# Side-chain swaps in a nanobody against a metallo-beta-lactamase domain protein

The target is a metallo-beta-lactamase domain-containing protein from Acetobacteraceae.

Target sequence: MHVNYPDMQLRIVPVTPFRQNCSVLWNEKTRKAVIVDAGGDANVLLDFLKKNILEVEAILLTHGHLDHAGGVAALCRGLENTQVTRPDVIGPNIHDQFLLQSIVEQARHFGLSDLENADVDRFTQDGESLNYLGCTFRVVHVPGHTPGHVVFVDEKARFAFGGDVLFRGTIGRTDFAYGNSQQLIQGIKEKLLPLGDDIVIVPGHGGLTTLGAERASNPFLQR

Starting nanobody, numbered sequentially rather than by an antibody scheme: QVQLQESGGGLVQAGGSLRLSCAASGRLSENLIVGWYRQAPGKEREFVATILLINHLLYADSVKGRFTISRDNAKNTVYLQMNSLKPEDTAVYYCAANEIVRLGPTEVTESDYAYWGQGTQVTVSS

Structure prediction before any mutation:
Amino acid sequence: MHVNYPDMQLRIVPVTPFRQNCSVLWNEKTRKAVIVDAGGDANVLLDFLKKNILEVEAILLTHGHLDHAGGVAALCRGLENTQVTRPDVIGPNIHDQFLLQSIVEQARHFGLSDLENADVDRFTQDGESLNYLGCTFRVVHVPGHTPGHVVFVDEKARFAFGGDVLFRGTIGRTDFAYGNSQQLIQGIKEKLLPLGDDIVIVPGHGGLTTLGAERASNPFLQR
Amino acid sequence: QVQLQESGGGLVQAGGSLRLSCAASGRLSENLIVGWYRQAPGKEREFVATILLINHLLYADSVKGRFTISRDNAKNTVYLQMNSLKPEDTAVYYCAANEIVRLGPTEVTESDYAYWGQGTQVTVSS
Repeated sequence: MHVNYPDMQLRIVPVTPFRQNCSVLWNEKTRKAVIVDAGGDANVLLDFLKKNILEVEAILLTHGHLDHAGGVAALCRGLENTQVTRPDVIGPNIHDQFLLQSIVEQARHFGLSDLENADVDRFTQDGESLNYLGCTFRVVHVPGHTPGHVVFVDEKARFAFGGDVLFRGTIGRTDFAYGNSQQLIQGIKEKLLPLGDDIVIVPGHGGLTTLGAERASNPFLQR
Repeated sequence: QVQLQESGGGLVQAGGSLRLSCAASGRLSENLIVGWYRQAPGKEREFVATILLINHLLYADSVKGRFTISRDNAKNTVYLQMNSLKPEDTAVYYCAANEIVRLGPTEVTESDYAYWGQGTQVTVSS
């Protein structure tokens, strides 16, 4: 991986039975961290944070599905016991509010009982910049998997937290009532691919990829 | 706790082939970095090959074109296919891995691997 981001470390923690890639990004000198898509298994996340002496500045949410936001409430309660400053809970776009408010119902359909509805401090808008860890993350609204799906892009460091927009060899499913496959594909082509072939995508599931690899060979992007 | 278990070592004639396997136990991210190192008698441990994130592959110059590193995520296993073996390839081969990745511009070093296997002996007879 060729990411130019000194002093930064990444751990991807698979959470929930869906094996969602919860990302913990931190500065190794300051020990301050951002968590992306704290979808569940808060005890696992809290143990990792304690062992590595990490202080969470923010929790960023790409979209409102249960396995991406369902652990936020429990994580925040656990952090009240271990750090003075409460993390900001940021995102996704407001059009996913209905999903954040229905995580318990989503979980019931899968027989899961330990996920909770998520409250956020602020929704994000397309084109907005977020500043955490000395990083600038540009928010890119890419709906279609969910209506409020966002991608957090560090354009200088050349990486992005893509959630369930783009995967190695495929795209996010769009067969939900609120899904739209044409919208998702168009958003990837118009908003993400122009950012450059070298951009590394940290997806919500599976292995990391690049915009260039997916542009070249992703079947959903060829037509 | 990650445990790494190498297999596939042994004795082979020069020009032959071996395939080493590194199986990881425990619940691992599909996104860990994994590499192979080797140590010949009386020498320092040296880099052989690694798979970085996004399947970026690196090889030592001494093995480039002869060795191939690969990963089977379904089996949680990394392989080192060693072809055209030479007596100079005789060493104990170690598998190494880490779940924490530096995002800086630095090259990967031994300190970037948190987990190491016990090693497997490869002996290439002339």

Every structure and outcome here comes from computer prediction, not from laboratory measurement.

1. What does Ile100Trp, in the binder's CDR3, do to the starting design? It brings a large predicted loss, so the starting design remains the baseline. Ile100 rests against the target's Gln9, Arg11, Trp26 and Phe48, where a branched hydrocarbon can meet aromatic rings and the carbon stretches of polar side chains. The tryptophan variant cannot be placed reliably on the target, perhaps because its broad, rigid ring does not fit this patch.

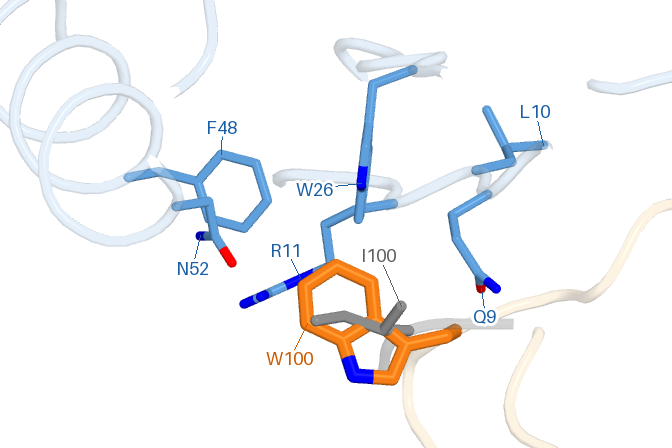
Ile100Trp is shown with the old side chain in gray, the new one in orange, and target residues including Gln9, Arg11, Trp26 and Phe48 in blue. In every panel, a dashed line is a polar contact in that particular model; the description keeps to bonds found in a majority of the models.

2. How does the binder fare with Ser29Trp in CDR1 and Ile100Tyr in CDR3? The pair is predicted to be strongly deleterious and is dropped. In the baseline, Ser29 only grazes the target's Ile12 and Pro14, whereas Ile100 is well embedded in the interface. The variant has no dependable binding mode. Another aromatic ring at position 100 is a reasonable suspect, but the added bulk at 29 could also contribute.

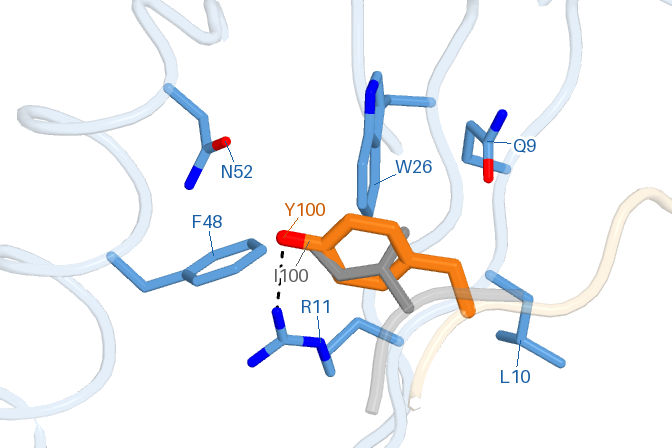
Ile100Tyr is shown among the target's Gln9, Arg11, Trp26 and Phe48.

3. What follows when Asn55Gly in CDR2 accompanies Ile100Pro? A large loss is predicted, and the baseline stands. Asn55 makes only glancing contact with the target's Arg168, and the variant's position is too uncertain to assign new contacts. Proline would remove much of Ile100's packing surface and might distort the neighboring Val101, whose backbone hydrogen-bonds to that of the target's Leu10. Glycine could also loosen CDR2, so neither swap can be blamed alone.

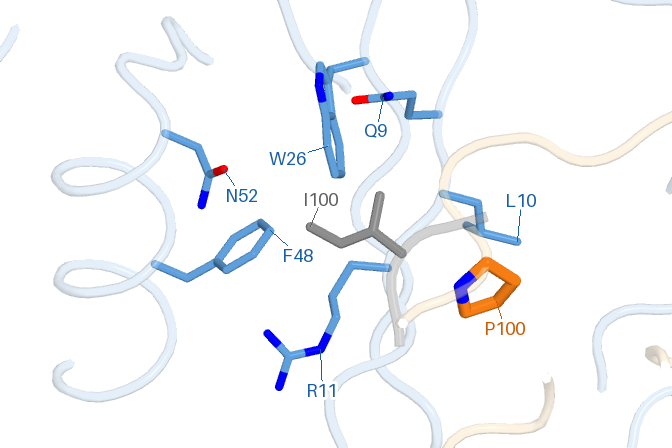
Ile100Pro, with the variant overlaid on the baseline pose, appears beside the target's Gln9, Leu10, Arg11 and Trp26.

4. Does Pro105Lys, farther along CDR3, make a difference? It is predicted to be neutral and is not carried forward. Pro105 brushes the target's Val3 and Asn4, while lysine finds no lasting partner. Elsewhere, the binder's Arg27 is no longer close to the like-charged target Arg19, and Leu103 loses its backbone hydrogen bond to the target's Tyr5. These changes may offset each other, or may simply matter little.

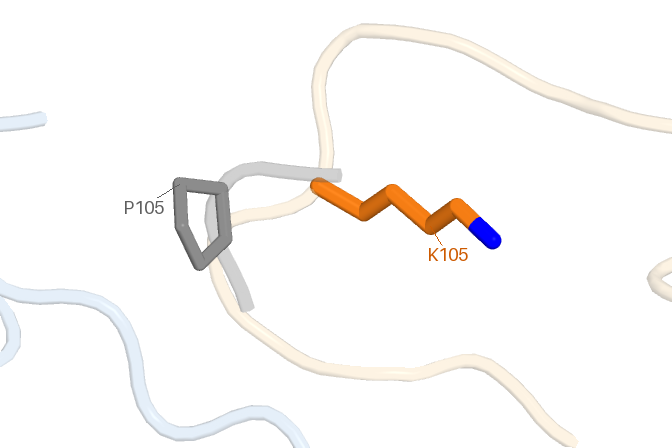
Pro105Lys is shown with the old binder overlaid on the new pose and no target residue near enough to draw.

5. What is the effect of Leu53Met in CDR2? The result is a predicted loss, so leucine stays. Leu53 lies against the target's Leu208, a simple hydrophobic pairing, and with methionine the complex has no trustworthy arrangement. Because both side chains are nonpolar and similar in size, the result suggests that leucine's branched shape or lower flexibility matters here.

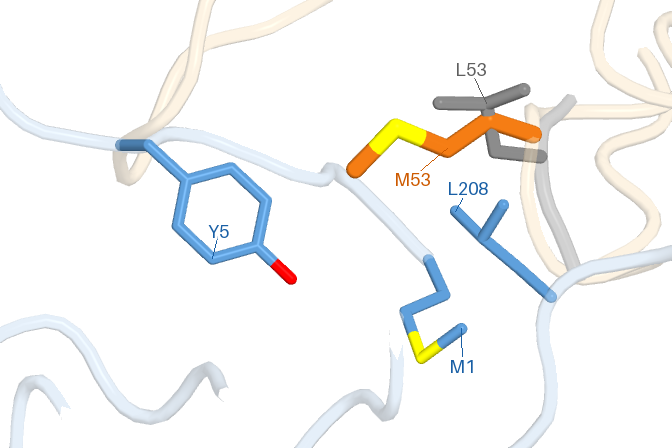
Leu53Met is shown with the target's Met1, Tyr5 and Leu208.

6. How does Leu103Phe in CDR3 compare with the baseline? It is predicted to be strongly deleterious and is set aside. Leu103 forms backbone hydrogen bonds with the target's Tyr5 and Met8 while nestling against those residues and Leu10. No reliable placement emerges for the phenylalanine variant. Its larger, flat ring may be unable to occupy the same space without pulling the backbone away from its partners.

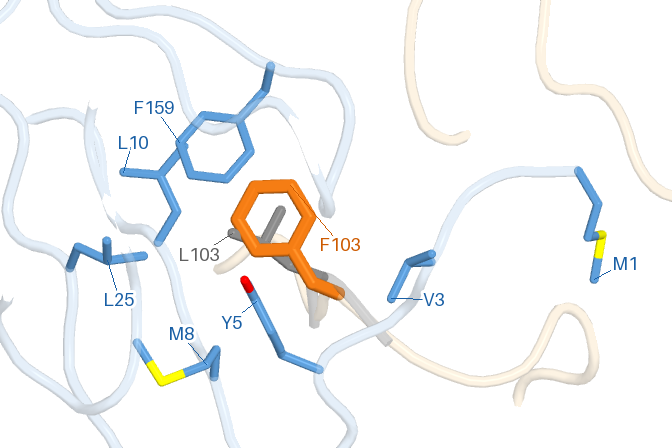
Leu103Phe is shown among the target's Tyr5, Met8, Leu10 and Phe159.

7. What happens with Arg27Tyr in CDR1 together with Ile100His? This variant gives a large predicted loss, leaving the baseline unchanged. Arg27 sits near the target's Arg19, so removing its charge could in principle ease repulsion. Histidine, however, puts a polar ring where Ile100 meets the target's Trp26 and Phe48. The variant's binding mode is unresolved, and the effect of Arg27Tyr alone remains unknown.

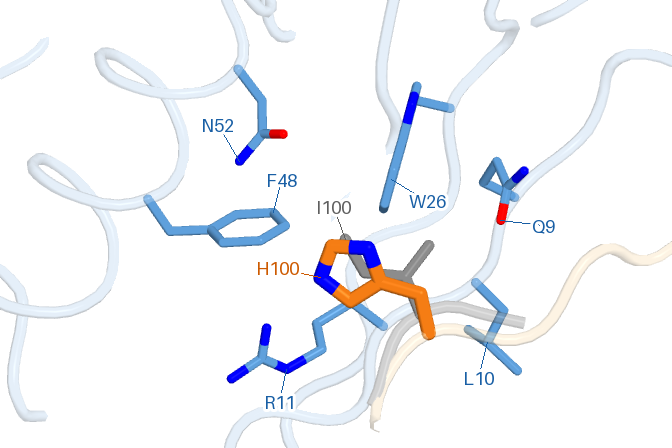
Ile100His appears next to the target's Gln9, Arg11, Trp26 and Phe48.

8. Where do Ile54Trp in CDR2 and Ile100Gln in CDR3 lead? They lead to a large predicted loss, and neither is kept. Ile54 fits against the target's Met1, Val200, Leu208 and Thr209, so the variant alters two separate packing sites at once. Tryptophan may crowd the first, and glutamine may be too polar for the second. With no convincing model of this complex, both ideas remain inferences.

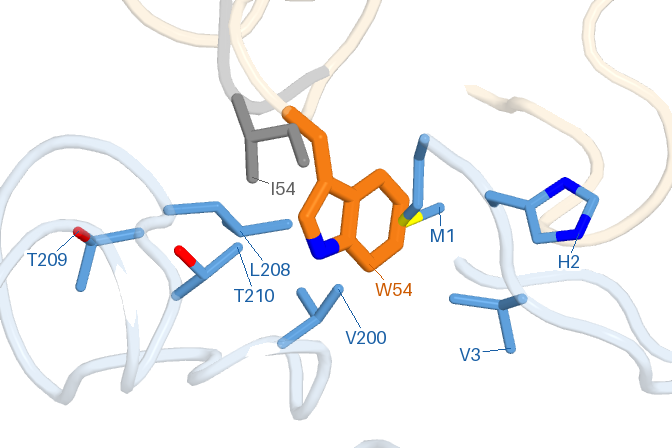
Ile54Trp, with the variant overlaid on the baseline pose, is shown near the target's Met1, Val200, Leu208 and Thr209.

9. What does Ile54Val do at the same CDR2 position? It yields a large predicted gain and becomes the baseline. Valine, one carbon smaller, keeps the contacts with the target's Val200, Leu208 and Thr209 but gives up Met1. The binder's His56 now hydrogen-bonds to the backbone of that methionine, and Glu30 meets the target's Gly207, although Ile100 loses its contact with Arg11. The smaller branched side chain plausibly lets CDR2 settle more comfortably while preserving its hydrophobic packing.

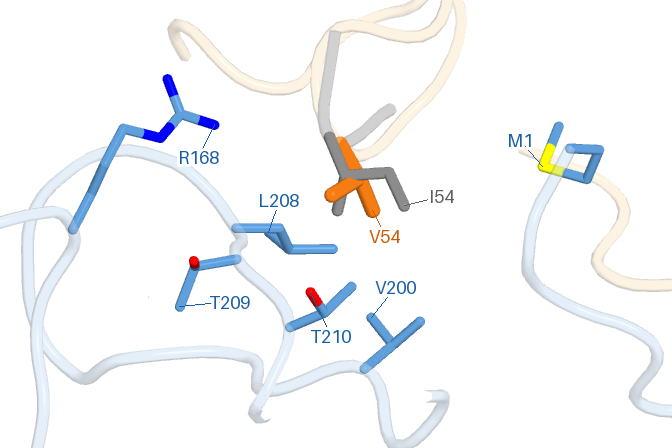
Ile54Val is shown with the target's Met1, Val200, Leu208 and Thr209.

10. How do Val54Ile and His56Arg, both in CDR2, fare together? They are predicted to be strongly deleterious, so Val54 and His56 remain. Isoleucine still reaches the target's Val200 and Leu208, with Thr210 replacing Thr209. Arginine holds no stable contact, losing both the packing and the hydrogen bond that His56 makes with the target's Met1. Undoing the previous swap could explain much of the loss, which leaves arginine's share uncertain.

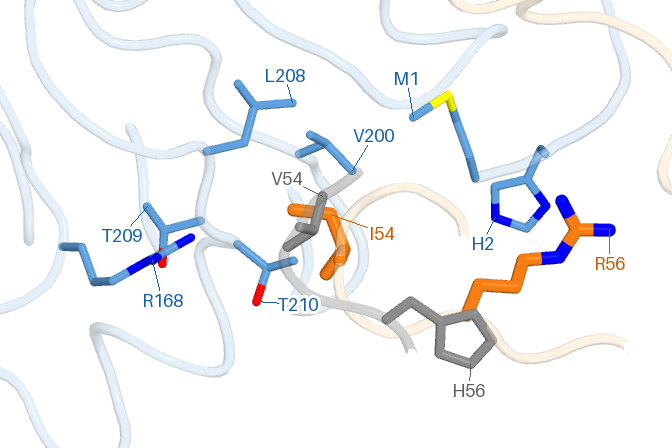
Val54Ile and His56Arg are shown near the target's Met1, Val200, Leu208 and Thr210.

11. What comes of Ser29Ala in CDR1 with Thr106Asn in CDR3? The outcome is a large predicted loss, and both are discarded. Ser29 skims the target's Ile12, Pro14 and Arg19, and Thr106 skims Val3, while neither replacement keeps a consistent contact. Hydrogen bonds also vanish between the binder's Asn31, His56 and Leu103 and the target backbone at Gly206, Met1 and Tyr5, respectively. One or both swaps may therefore act indirectly, by changing how the loops sit.

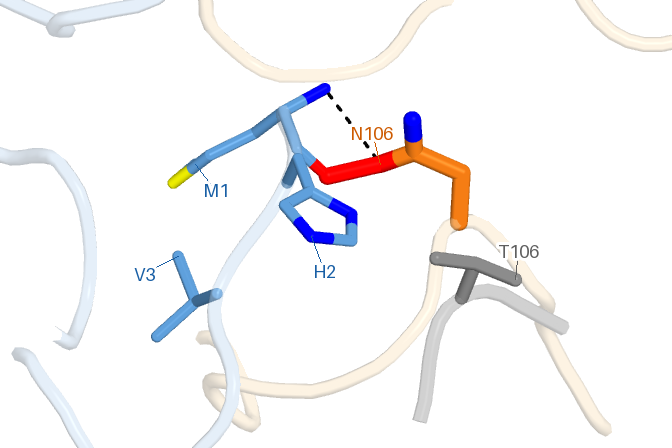
Thr106Asn is shown beside the target's Met1, His2 and Val3.

12. How does the design respond to Val101Ser and Leu103Ile in CDR3? A large loss is predicted, and the baseline holds. Val101 pairs its backbone with the target's Leu10. Leu103 does the same with Tyr5 and Met8, and in this baseline also contacts Val3, Leu10 and Phe159. The variant cannot be positioned with any certainty. Serine favors an extended backbone less than valine does, and isoleucine branches closer to the backbone than leucine, so either could upset this pairing.

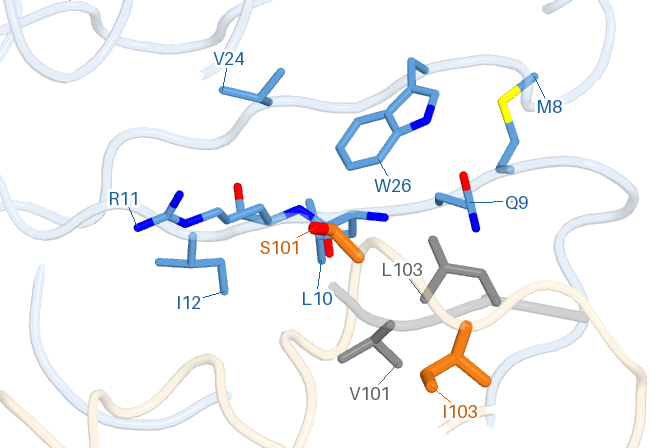
Val101Ser and Leu103Ile, with the variant overlaid on the baseline pose, appear with the target's Met8, Gln9, Leu10 and Arg11.

13. What results from His56Tyr in CDR2 plus Gly104Ala in CDR3? The pair is predicted to be beneficial, and both join the baseline. His56's hydrogen bond to the target's Met1 and Gly104's backbone bond to Tyr5 disappear. Tyr56 has no persistent partner, and Ala104 only grazes the target's Asn4. The binder shifts, however, bringing its Leu32 against the target's Leu10 and Ile12 and its Ile100 back against Arg11, while its Glu30 and Asn31 lose contacts. The new hydrophobic packing may outweigh the lost bonds, but neither swap can be credited separately.

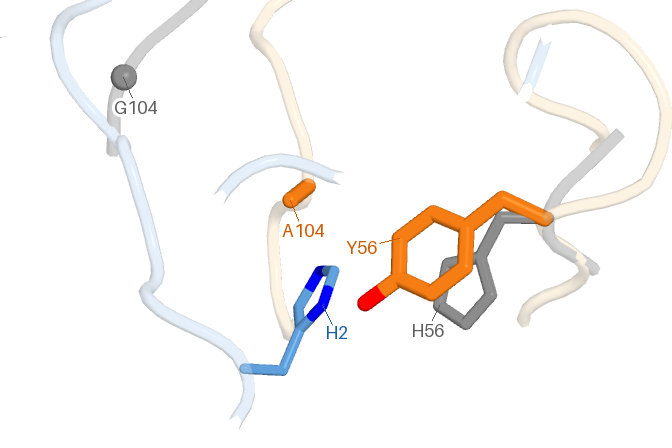
His56Tyr and Gly104Ala are shown with the target's His2, with the old binder overlaid on the new pose.

14. What does Ser29Tyr in CDR1 do to this baseline? The swap is predicted to be neutral, and the baseline stays as it is. Serine has no regular contact in the shifted pose, whereas tyrosine lies against the target's Gly206 and Gly207. Glycines leave the backbone exposed for a flat ring to cover, yet that added contact brings no clear advantage in this variant.

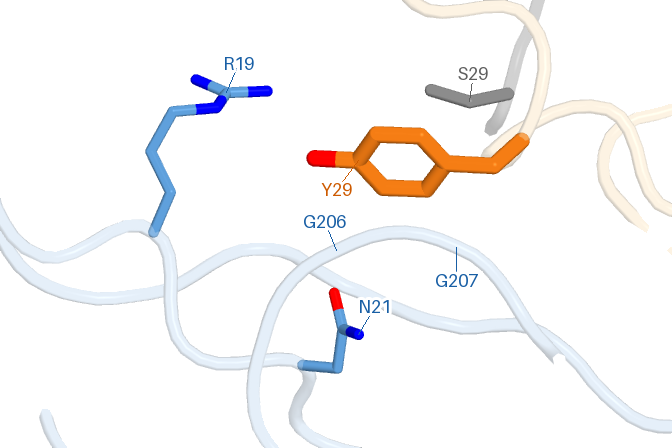
Ser29Tyr is shown with the target's Arg19, Asn21, Gly206 and Gly207.

15. How do Glu30Asp in CDR1 and Asn98Asp in CDR3 turn out? They produce a large predicted loss and are not adopted. Neither original residue holds a steady contact in the baseline. Asp30 forms a salt bridge with the target's Arg168 and touches Gly207, Asp98 just reaches Arg11, and the binder's Ala104 gains contact with Asn4. These apparently favorable contacts do not explain the loss.

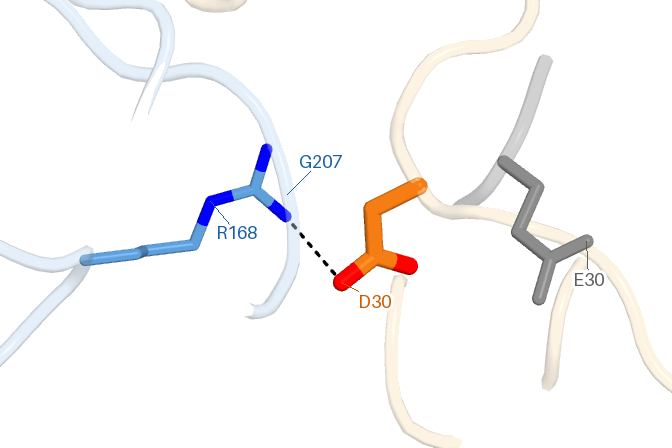
Glu30Asp appears beside the target's Arg168 and Gly207, with the old binder overlaid on the new pose.

16. What happens when Ser29Tyr is combined with Leu52Ile in CDR2? There is a predicted gain, and both swaps are kept. Tyr29 again covers the target's Gly206 and Gly207. Ile52 lightly touches the target's Met1, where leucine has no stable contact, and the binder's Ile100 regains contact with Phe48. Since Ser29Tyr alone is neutral against the same baseline, the gain points to Leu52Ile, by itself or in cooperation with tyrosine. Its contact is so slight that an effect on loop shape seems more likely than direct packing.

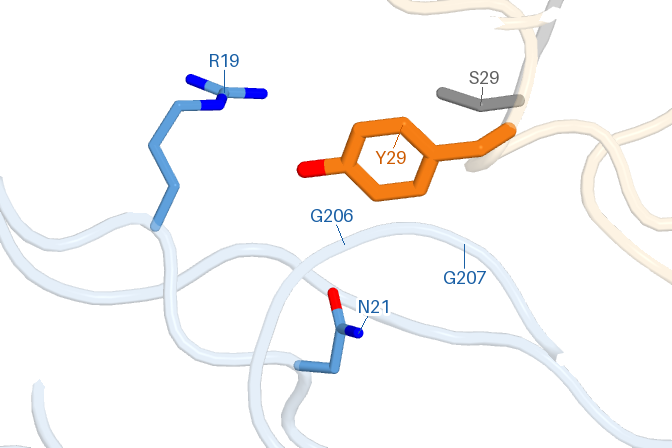
Ser29Tyr is drawn near the target's Arg19, Asn21, Gly206 and Gly207.

The best design overall carries Ser29Tyr, Leu52Ile, Ile54Val, His56Tyr and Gly104Ala. It shows a large predicted gain over the start, and its interface is modelled with confidence.

Final sequence: QVQLQESGGGLVQAGGSLRLSCAASGRLYENLIVGWYRQAPGKEREFVATIILVNYLLYADSVKGRFTISRDNAKNTVYLQMNSLKPEDTAVYYCAANEIVRLAPTEVTESDYAYWGQGTQVTVSS

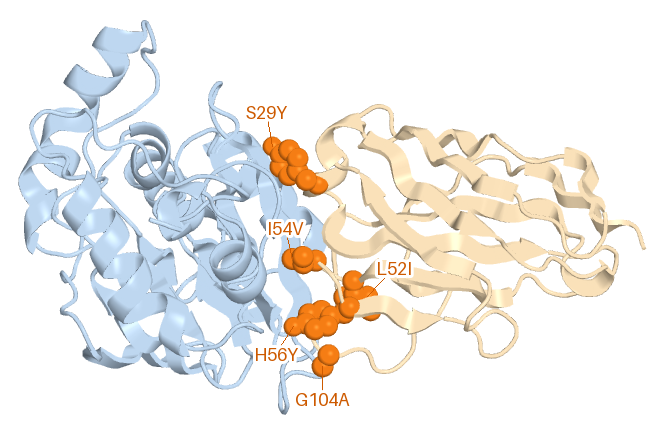
The final complex is shown with the target in pale blue, the binder in pale orange, and the side chains that differ from the start as orange spheres.

The predictions favor a binder whose CDR3 runs alongside the target strand from Met8 to Arg11. The binder's Val101 and Leu103 supply backbone hydrogen bonds, and its Glu99 forms a salt bridge with the target's Arg11. Branched, nonpolar side chains suit the patches on either side, with Ile100 against the target's Trp26 and Phe48, and Leu103 against Met8, Leu10 and Phe159.

Around the target's Leu208, the predictions favor leucine at binder position 53 and the compact valine at 54, the only swap to give a gain when tested alone. The binder's Leu32 links the two regions by touching the target's Leu10, Ile12 and Leu208. In the final model, Tyr56 and Ala104 meet the target's Met1 and Tyr5, respectively, and Glu30 forms a salt bridge with the target's Arg19. Tyr56 with Ala104, and Tyr29 with Ile52, are supported as pairs.

The predictions argue against phenylalanine at binder position 103 and methionine at 53. They also disfavor every variant that replaces Ile100, although only tryptophan is tested there alone. Lightly contacting positions are not always safe to change, and an extra salt bridge does not ensure a predicted gain. Overall, the models favor preserving the CDR3 backbone pairing and surrounding it with closely fitting aliphatic side chains.